Mutating a nanobody against a Cafeteria roenbergensis thioredoxin domain-containing protein

Target sequence: MASESASMLEGHVTVNDTAEFDAVLAAQTEAAAGKPVYAVFVGTPKPETGKSWCPDCVTAEPVIIATLADREGGARVMWCNVLRSEYKDHPEYPYRTHKLISLTSVPTVVKYVDGKVRAACVDDDCSKAARVRALLEA

Starting nanobody, numbered sequentially along its chain: EVQLVESGGGQVETGGSLRLSCQASGSVSSIRRMAWFRQRPGKEREFVATIRIRDGSTTYGSSVKGRFTISRDNAKSTVYLQMNSLKPEDTAVYYCYAIAGVEVSWGQGTQVTVSS

Folding the sequences together gives this model.
Amino acid sequence: MASESASMLEGHVTVNDTAEFDAVLAAQTEAAAGKPVYAVFVGTPKPETGKSWCPDCVTAEPVIIATLADREGGARVMWCNVLRSEYKDHPEYPYRTHKLISLTSVPTVVKYVDGKVRAACVDDDCSKAARVRALLEA
Amino acid sequence: EVQLVESGGGQVETGGSLRLSCQASGSVSSIRRMAWFRQRPGKEREFVATIRIRDGSTTYGSSVKGRFTISRDNAKSTVYLQMNSLKPEDTAVYYCYAIAGVEVSWGQGTQVTVSS
């Protein structure tokens, strides 16, 4: 399901299927040519509202979007939707088990450089522009 | 930077208990969230439990909910995993994980072996 947030951030790709994450990260890493790739993990939009099932994500998304718009040229963004029914209480959910993600909560933003984890921002820090900006500067 | 050191692993019989500790050092005031992950033999690493440092709220994986408890002692910069009613399928290397500011940190892991 396309979200309003996904359409508002220039130069992003959306990942709805966890099985596609590795291929998308590899392609975005190549396209970034040494610049960062930011992966944003947020709960999927609900059909009836168009807003994330995760209230913290609803609060964080405009801050994440506005701050990532200031990212250096060439940096890429992956908008990774998290399906509640597959995520909640499932320790085996692929984003939780993935060594480059290790998802503990949503919202989470992970910064990759050349396919390696460089930094991450979690929880209500994702709703604070100064905290998300610290991710850009890391 | 933050460094994480796990301890408390060992061998225990089915039905037994263990308490794991993860002591953080360095820039500990910047820690936002801590978690435990585990890697069972032949399996991918999996989420066990997490605690948000600001308010102490916790989340557990369904396979451990009701049996394991994550807790913190802010004065000692330490997070614990109390593991009760242990089963052979809990045999794994347990890893401590932290987000401090924007920095991601992992511990070295501690082995838990539950014998039948």

Every structure and outcome here reflects a prediction model's view of the interface, not a laboratory measurement.

1. The binder's R52, in CDR2, rests against target D123. After R52H, does the nanobody bind more or less avidly than its parent, the best design so far?

Result: Far less avidly, the prediction suggests, so the parent stays. H52 still meets target D123 and adds a hydrogen bond to target D124. These contacts do not explain the drop, though losing a positive charge beside acidic residues may.

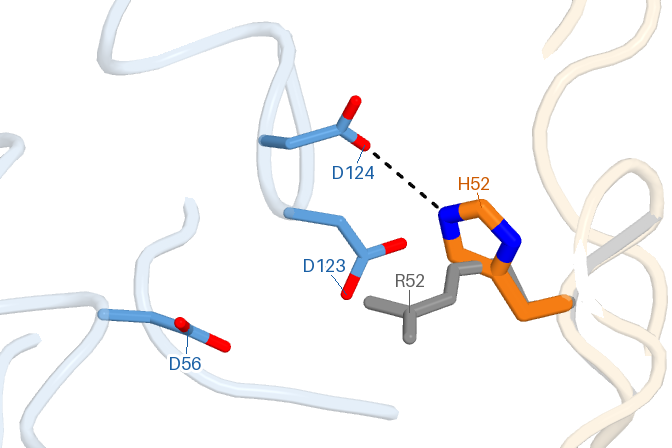
R52H near target D56, D123 and D124, with the old side chain gray, the new one orange and target residues blue. Each close-up shows one of several predicted models, with close polar atoms joined by dashes; only those that persist from model to model count as bonds in the text.

2. The binder's D55, also in CDR2, has no lasting contact with the target. Does the D55S variant bind better or worse than the parent?

Result: Much worse; predicted binding drops and the mutation is discarded. S55 makes no steady contact either, but binder R54 now lies near the similarly charged target K128. The aspartate may help position this arginine-rich loop or offset its charge.

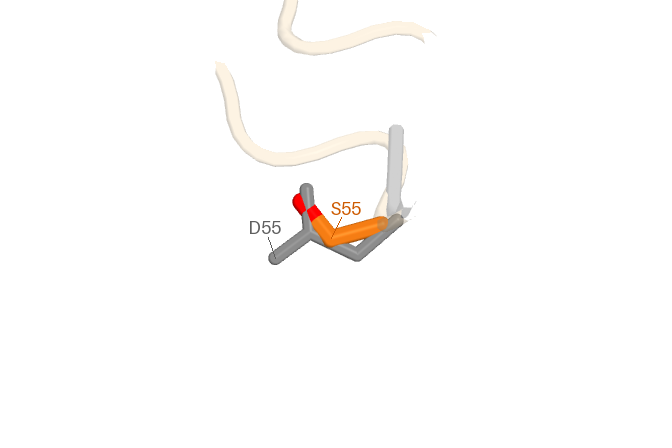
D55S, with no target residue near enough to draw.

3. In CDR1, the binder's R32 forms a salt bridge with target D125 and sits near target R131. Its R52 meets target D123, and its V104, in CDR3, meets target V117. Would R32L + R52K + V104T tighten or loosen the grip?

Result: Loosen it greatly, by prediction, so the parent stands. The variant cannot be placed reliably on the target. Removing the salt-bridging arginine is a plausible cause, but no mutation can be singled out.

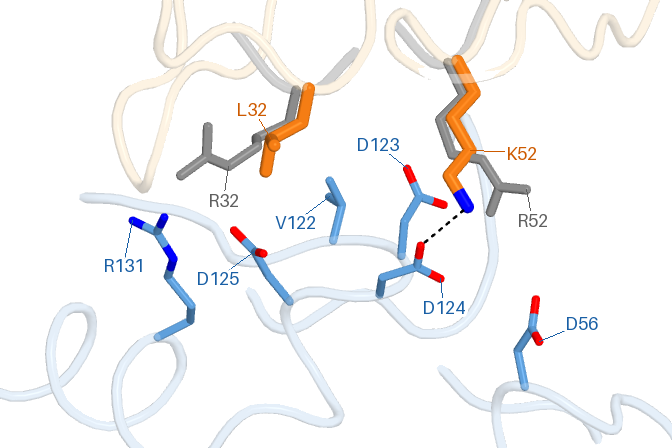
R32L and R52K beside target D56, D123, D124, D125 and R131.

4. The binder's I99, in CDR3, lies against V122 on a target strand. Is I99L bad news for binding?

Result: Yes, very bad news in the model, and I99 stays. No dependable binding arrangement emerges. Leucine has the same size and similar hydrophobicity, so isoleucine's branching close to the backbone may be what suits this spot.

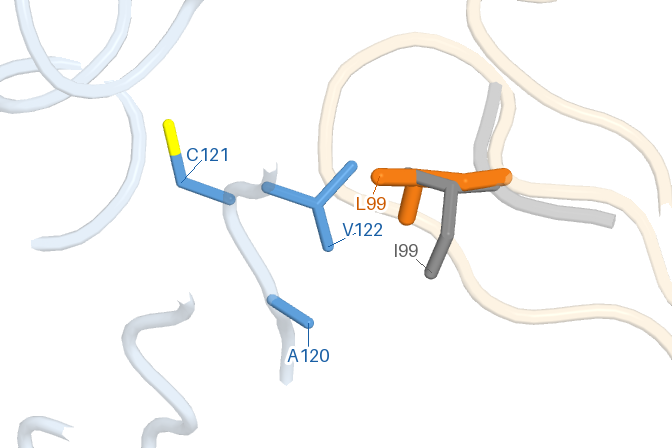
I99L beside target A120, C121 and V122.

5. The binder's V102, in CDR3, nestles among target A119, A120, A134 and L135, and shares a backbone hydrogen bond with that A120. Is V102A neutral for binding?

Result: No, it is predicted to be highly detrimental and is dropped. The binder's placement becomes uncertain. Alanine is probably too small to fill this hydrophobic patch between strand and helix.

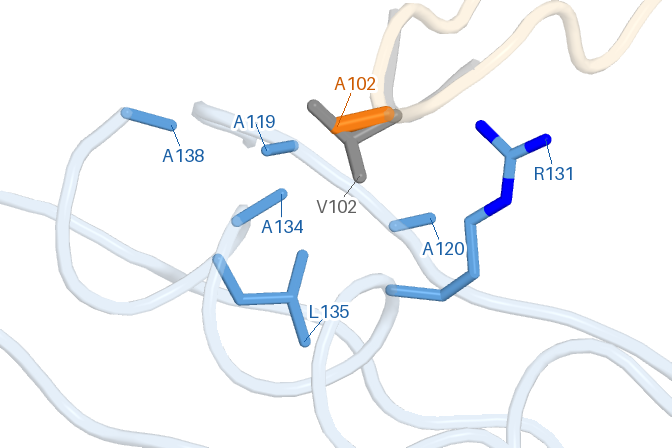
V102A among target A119, A120, A134 and L135.

6. The binder's R32 and R54 form salt bridges with target D125 and D124 respectively, while its T50, in CDR2, grazes target T104. With R32Y + T50Q + R54N, is binding tightened or loosened?

Result: Sharply loosened, by the look of the prediction, and the parent remains. The model settles on no convincing complex. Removing both positive charges from the acidic patch may be responsible, though their effects cannot be separated from T50Q.

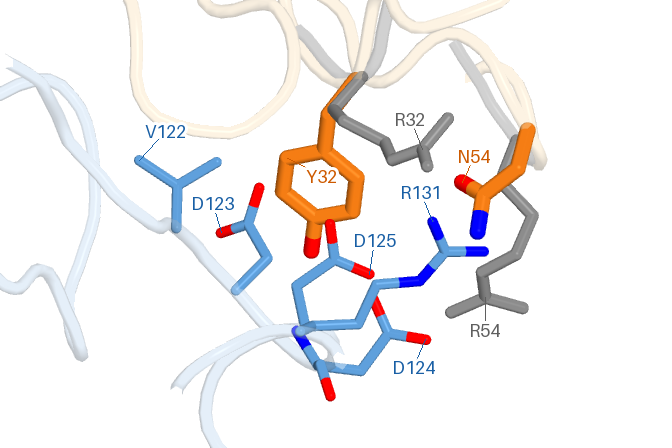
R32Y and R54N laid onto the parent's pose, near target D124, D125 and R131.

7. The binder's I31, in CDR1, makes no consistent contact with the target. After I31L, does the nanobody bind more or less avidly?

Result: More avidly, the model suggests, and this variant becomes the parent. L31 has no steady target contact either, so direct contacts do not explain the gain. Leucine might help settle the loop carrying binder R32 and R33.

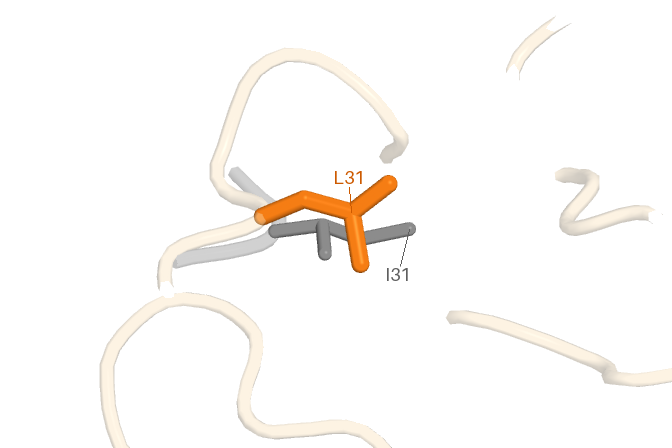
I31L, with no target residue within drawing distance.

8. The binder's R54 pairs with target D124. In CDR3, its G101 brushes target A120 and D125, and its V102 fills the hydrophobic patch while bonding to the backbone of target A120. Does R54K + G101Q + V102T bind better or worse than the parent?

Result: Much worse in the prediction, so it is set aside. K54 keeps the salt bridge but nears target K128, and Q101 leans on target R131. T102 retains only target A134 and loses the backbone bond, while binder V104 loses the contact with target A120 that it has in this parent. A polar threonine may unsettle the patch, though any of the mutations could contribute.

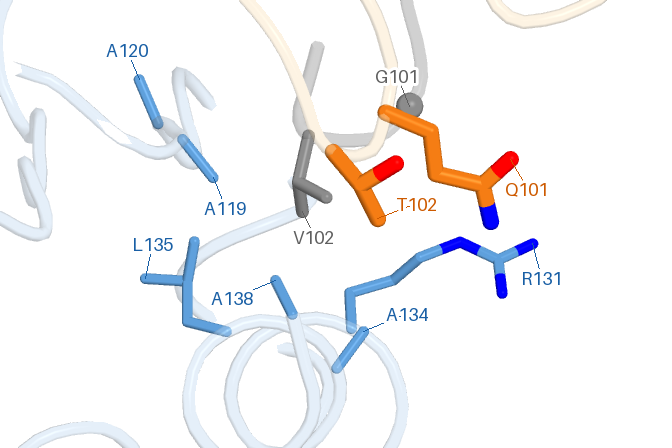
V102T and G101Q near target A119, A120, R131, A134 and L135.

9. The binder's T50 now rests on target T104. In CDR3, its Y97 covers target S102 and T104, and its I99 meets target V122. Would T50S + Y97D + I99L tighten or loosen the grip?

Result: Loosen it severely, as computed, leaving the parent in place. No trustworthy pose is found. I99L is damaging alone in step 4, and trading an aromatic ring for a short acid may add to the harm.

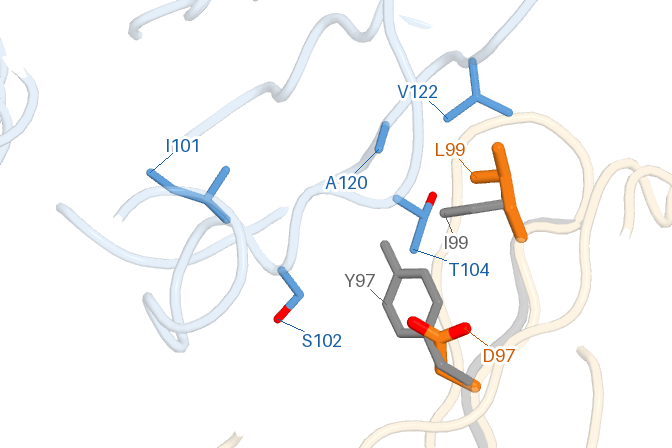
Y97D and I99L laid onto the parent's pose, near target S102, T104 and V122.

10. The binder's V104 sits against target V117 and A120. Is V104P bad news for binding?

Result: Yes, predicted binding weakens, and the parent is kept. P104 touches target A119 in place of those residues. Proline restricts the backbone, which may fit poorly with the rest of this parent's CDR3.

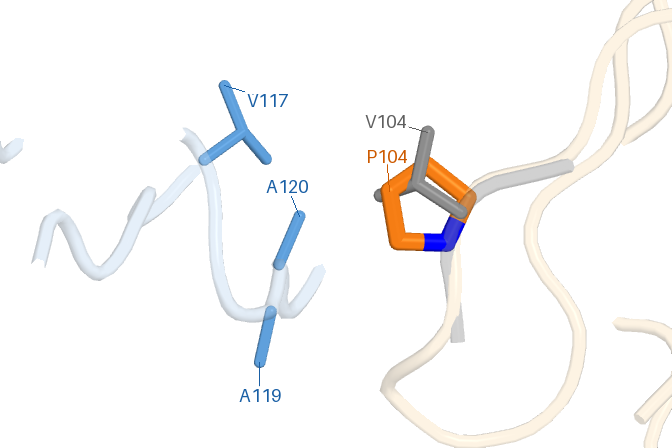
V104P beside target V117, A119 and A120.

11. The binder's R32 lies against target D125 and forms a salt bridge with it. Its A35, in CDR1, skims target T104, which its T50 touches more fully. Is R32Q + A35L + T50S neutral for binding?

Result: No, it is modelled as strongly detrimental and is not kept. The binder has no reliable position. Lost charge at position 32 or a poorer fit around target T104 could be the cause.

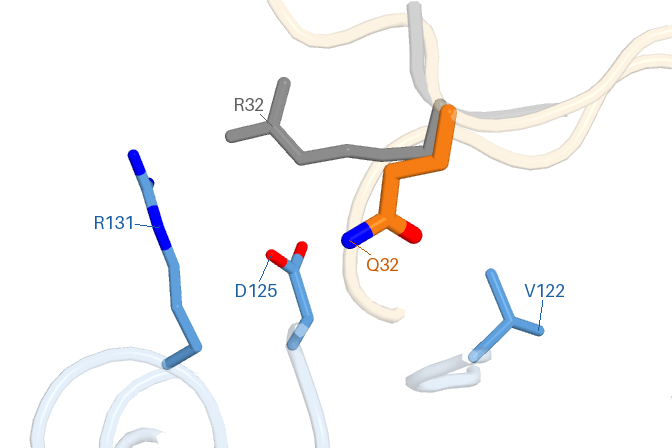
R32Q laid onto the parent's pose, near target V122, D125 and R131.

12. The binder's E103, in CDR3, has no stable contact with the target. With E103R, is binding tightened or loosened?

Result: Loosened, according to the model, so the parent holds. R103 finds no steady partner, and neighboring binder V104 loses touch with target A120. The charge reversal may shift the loop in this parent.

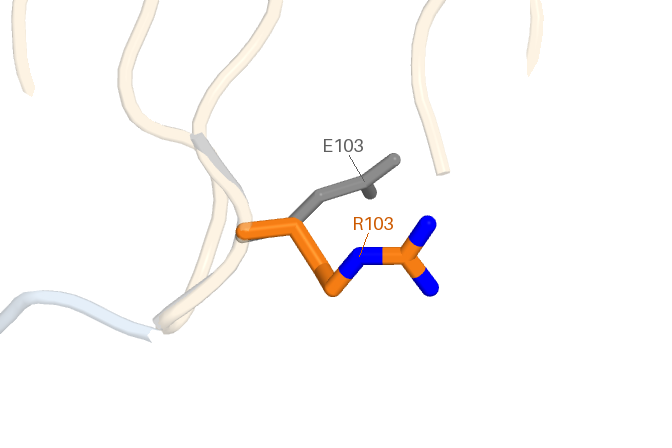
E103R, with no target residue close enough to show.

13. The binder's R33, in CDR1, hydrogen bonds to target S105 and forms a salt bridge with target D123. Its R52 also touches that aspartate and now pairs with target D56, while its R54 pairs with target D124. After R33Q + R52H + R54H, does the nanobody bind more or less avidly?

Result: Far less avidly, by prediction, and the variant is dropped. No credible complex forms in the model. Glutamine and largely uncharged histidines probably cannot replace these salt bridges, though each mutation's share is unknown.

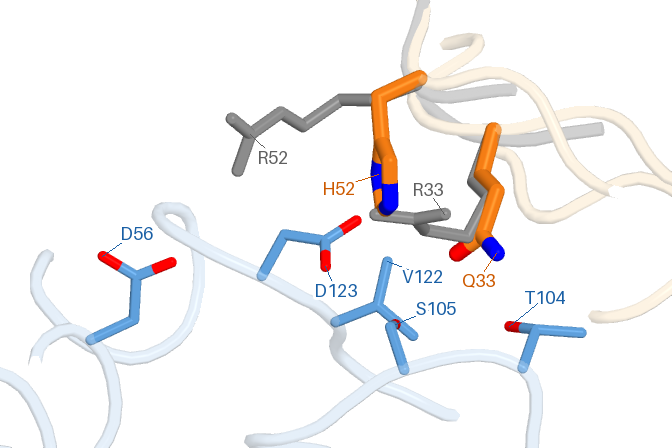
R33Q and R52H laid onto the parent's pose, near target D56, S105 and D123.

14. Neither the binder's M34, in CDR1, nor its E103 steadily touches the target, while its V104 meets target V117 and A120. Does M34V + E103R + V104P bind better or worse than the parent?

Result: Better; predicted binding improves, and this becomes the parent. R103 hydrogen bonds to the backbone of target R118, P104 rests on target A119, and V34 makes no lasting contact. E103R and V104P each hurt alone, so their effects depend on context. Proline may orient the arginine, or V34 may adjust the nanobody's core, but this step cannot distinguish these possibilities.

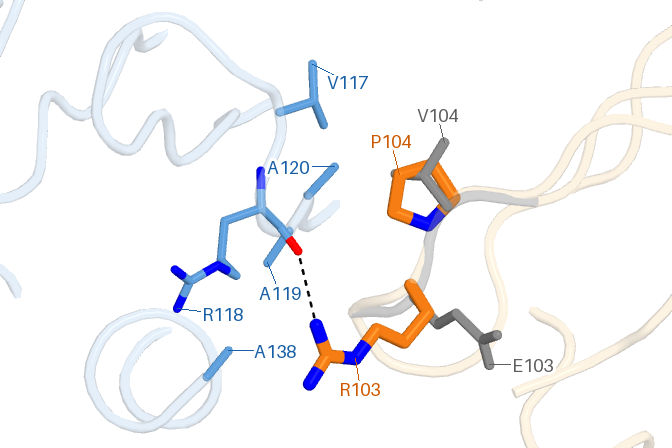
V104P and E103R beside target V117, R118, A119 and A120.

15. The binder's V102 now contacts target A119, A134 and L135, and keeps its backbone bond with target A120. Would V102P tighten or loosen the grip?

Result: Loosen it greatly, the model predicts, so V102 stays. P102 preserves the backbone bond but loses the hydrophobic packing, and binder R103 comes near the positive charge of target R118. The bond alone seems insufficient without valine's fit.

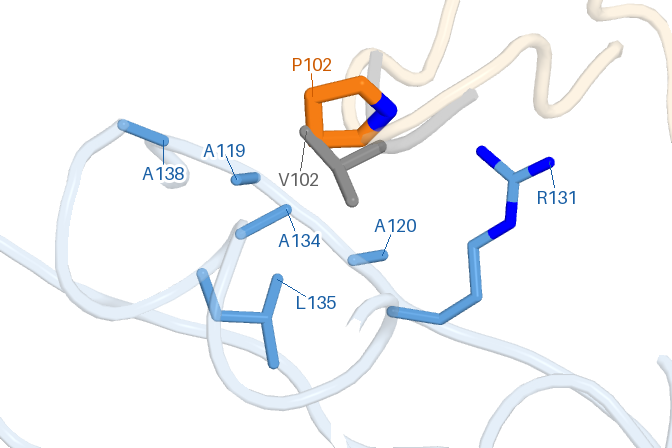
V102P among target A119, A120, A134 and L135.

16. The binder's R32 still pairs with target D125, close to target R131. Is R32Y bad news for binding?

Result: Yes, predicted binding falls steeply, and the parent is retained. The variant cannot be positioned with confidence. This single mutation suggests that the salt bridge is worth more than any relief from repulsion by target R131, though tyrosine's bulk may also matter.

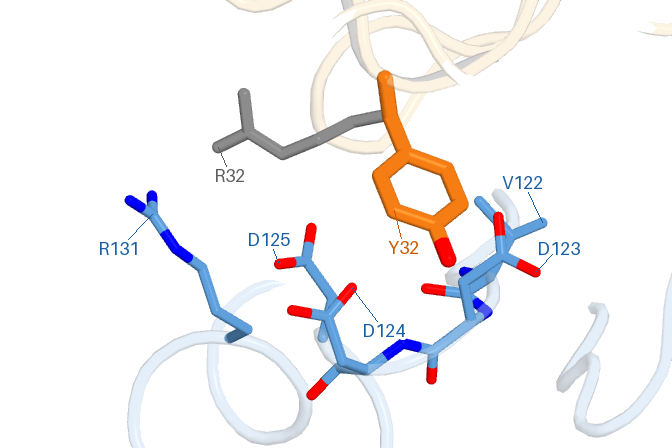
R32Y laid onto the parent's pose, near target D124, D125 and R131.

The best design overall carries I31L + M34V + E103R + V104P, from steps 7 and 14, and is predicted to bind far better than the starting nanobody.

Final sequence: EVQLVESGGGQVETGGSLRLSCQASGSVSSLRRVAWFRQRPGKEREFVATIRIRDGSTTYGSSVKGRFTISRDNAKSTVYLQMNSLKPEDTAVYYCYAIAGVRPSWGQGTQVTVSS

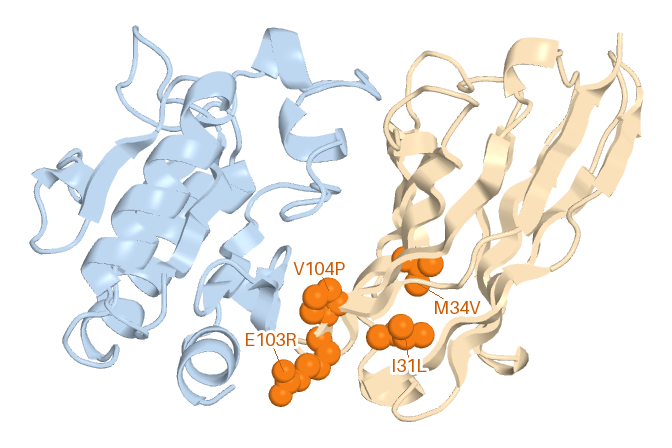
The final complex, with the target pale blue, the binder pale orange and side chains that differ from the start as orange spheres.

What does this target want from a binder?

The predictions favor arginines at binder positions 32, 33, 52 and 54, facing the acidic run of target D123, D124 and D125. Single mutations support R32 and R52, whereas R33 and R54 are changed only in combinations. Along the target's strand, the model favors hydrophobic side chains branched near the backbone: binder I99 against target V122, and binder V102 against target A119, A134 and L135, with a backbone bond to target A120.

The modelled interface also uses aromatic residues, with binder F37, Y97 and W106 around target S102 and T104, and binder F47 against target P91 and R96. Polar framework residues extend it, as binder S62 and K65 engage target D89 and binder R40 pairs with target E92. None of these is tested individually.

Beyond those contacts, the predictions favor binder L31, keeping D55, and taking V34, R103 and P104 as a set. They disfavor removing positive charge opposite the acidic run, reshaping binder I99 or V102 even conservatively, and introducing E103R or V104P alone.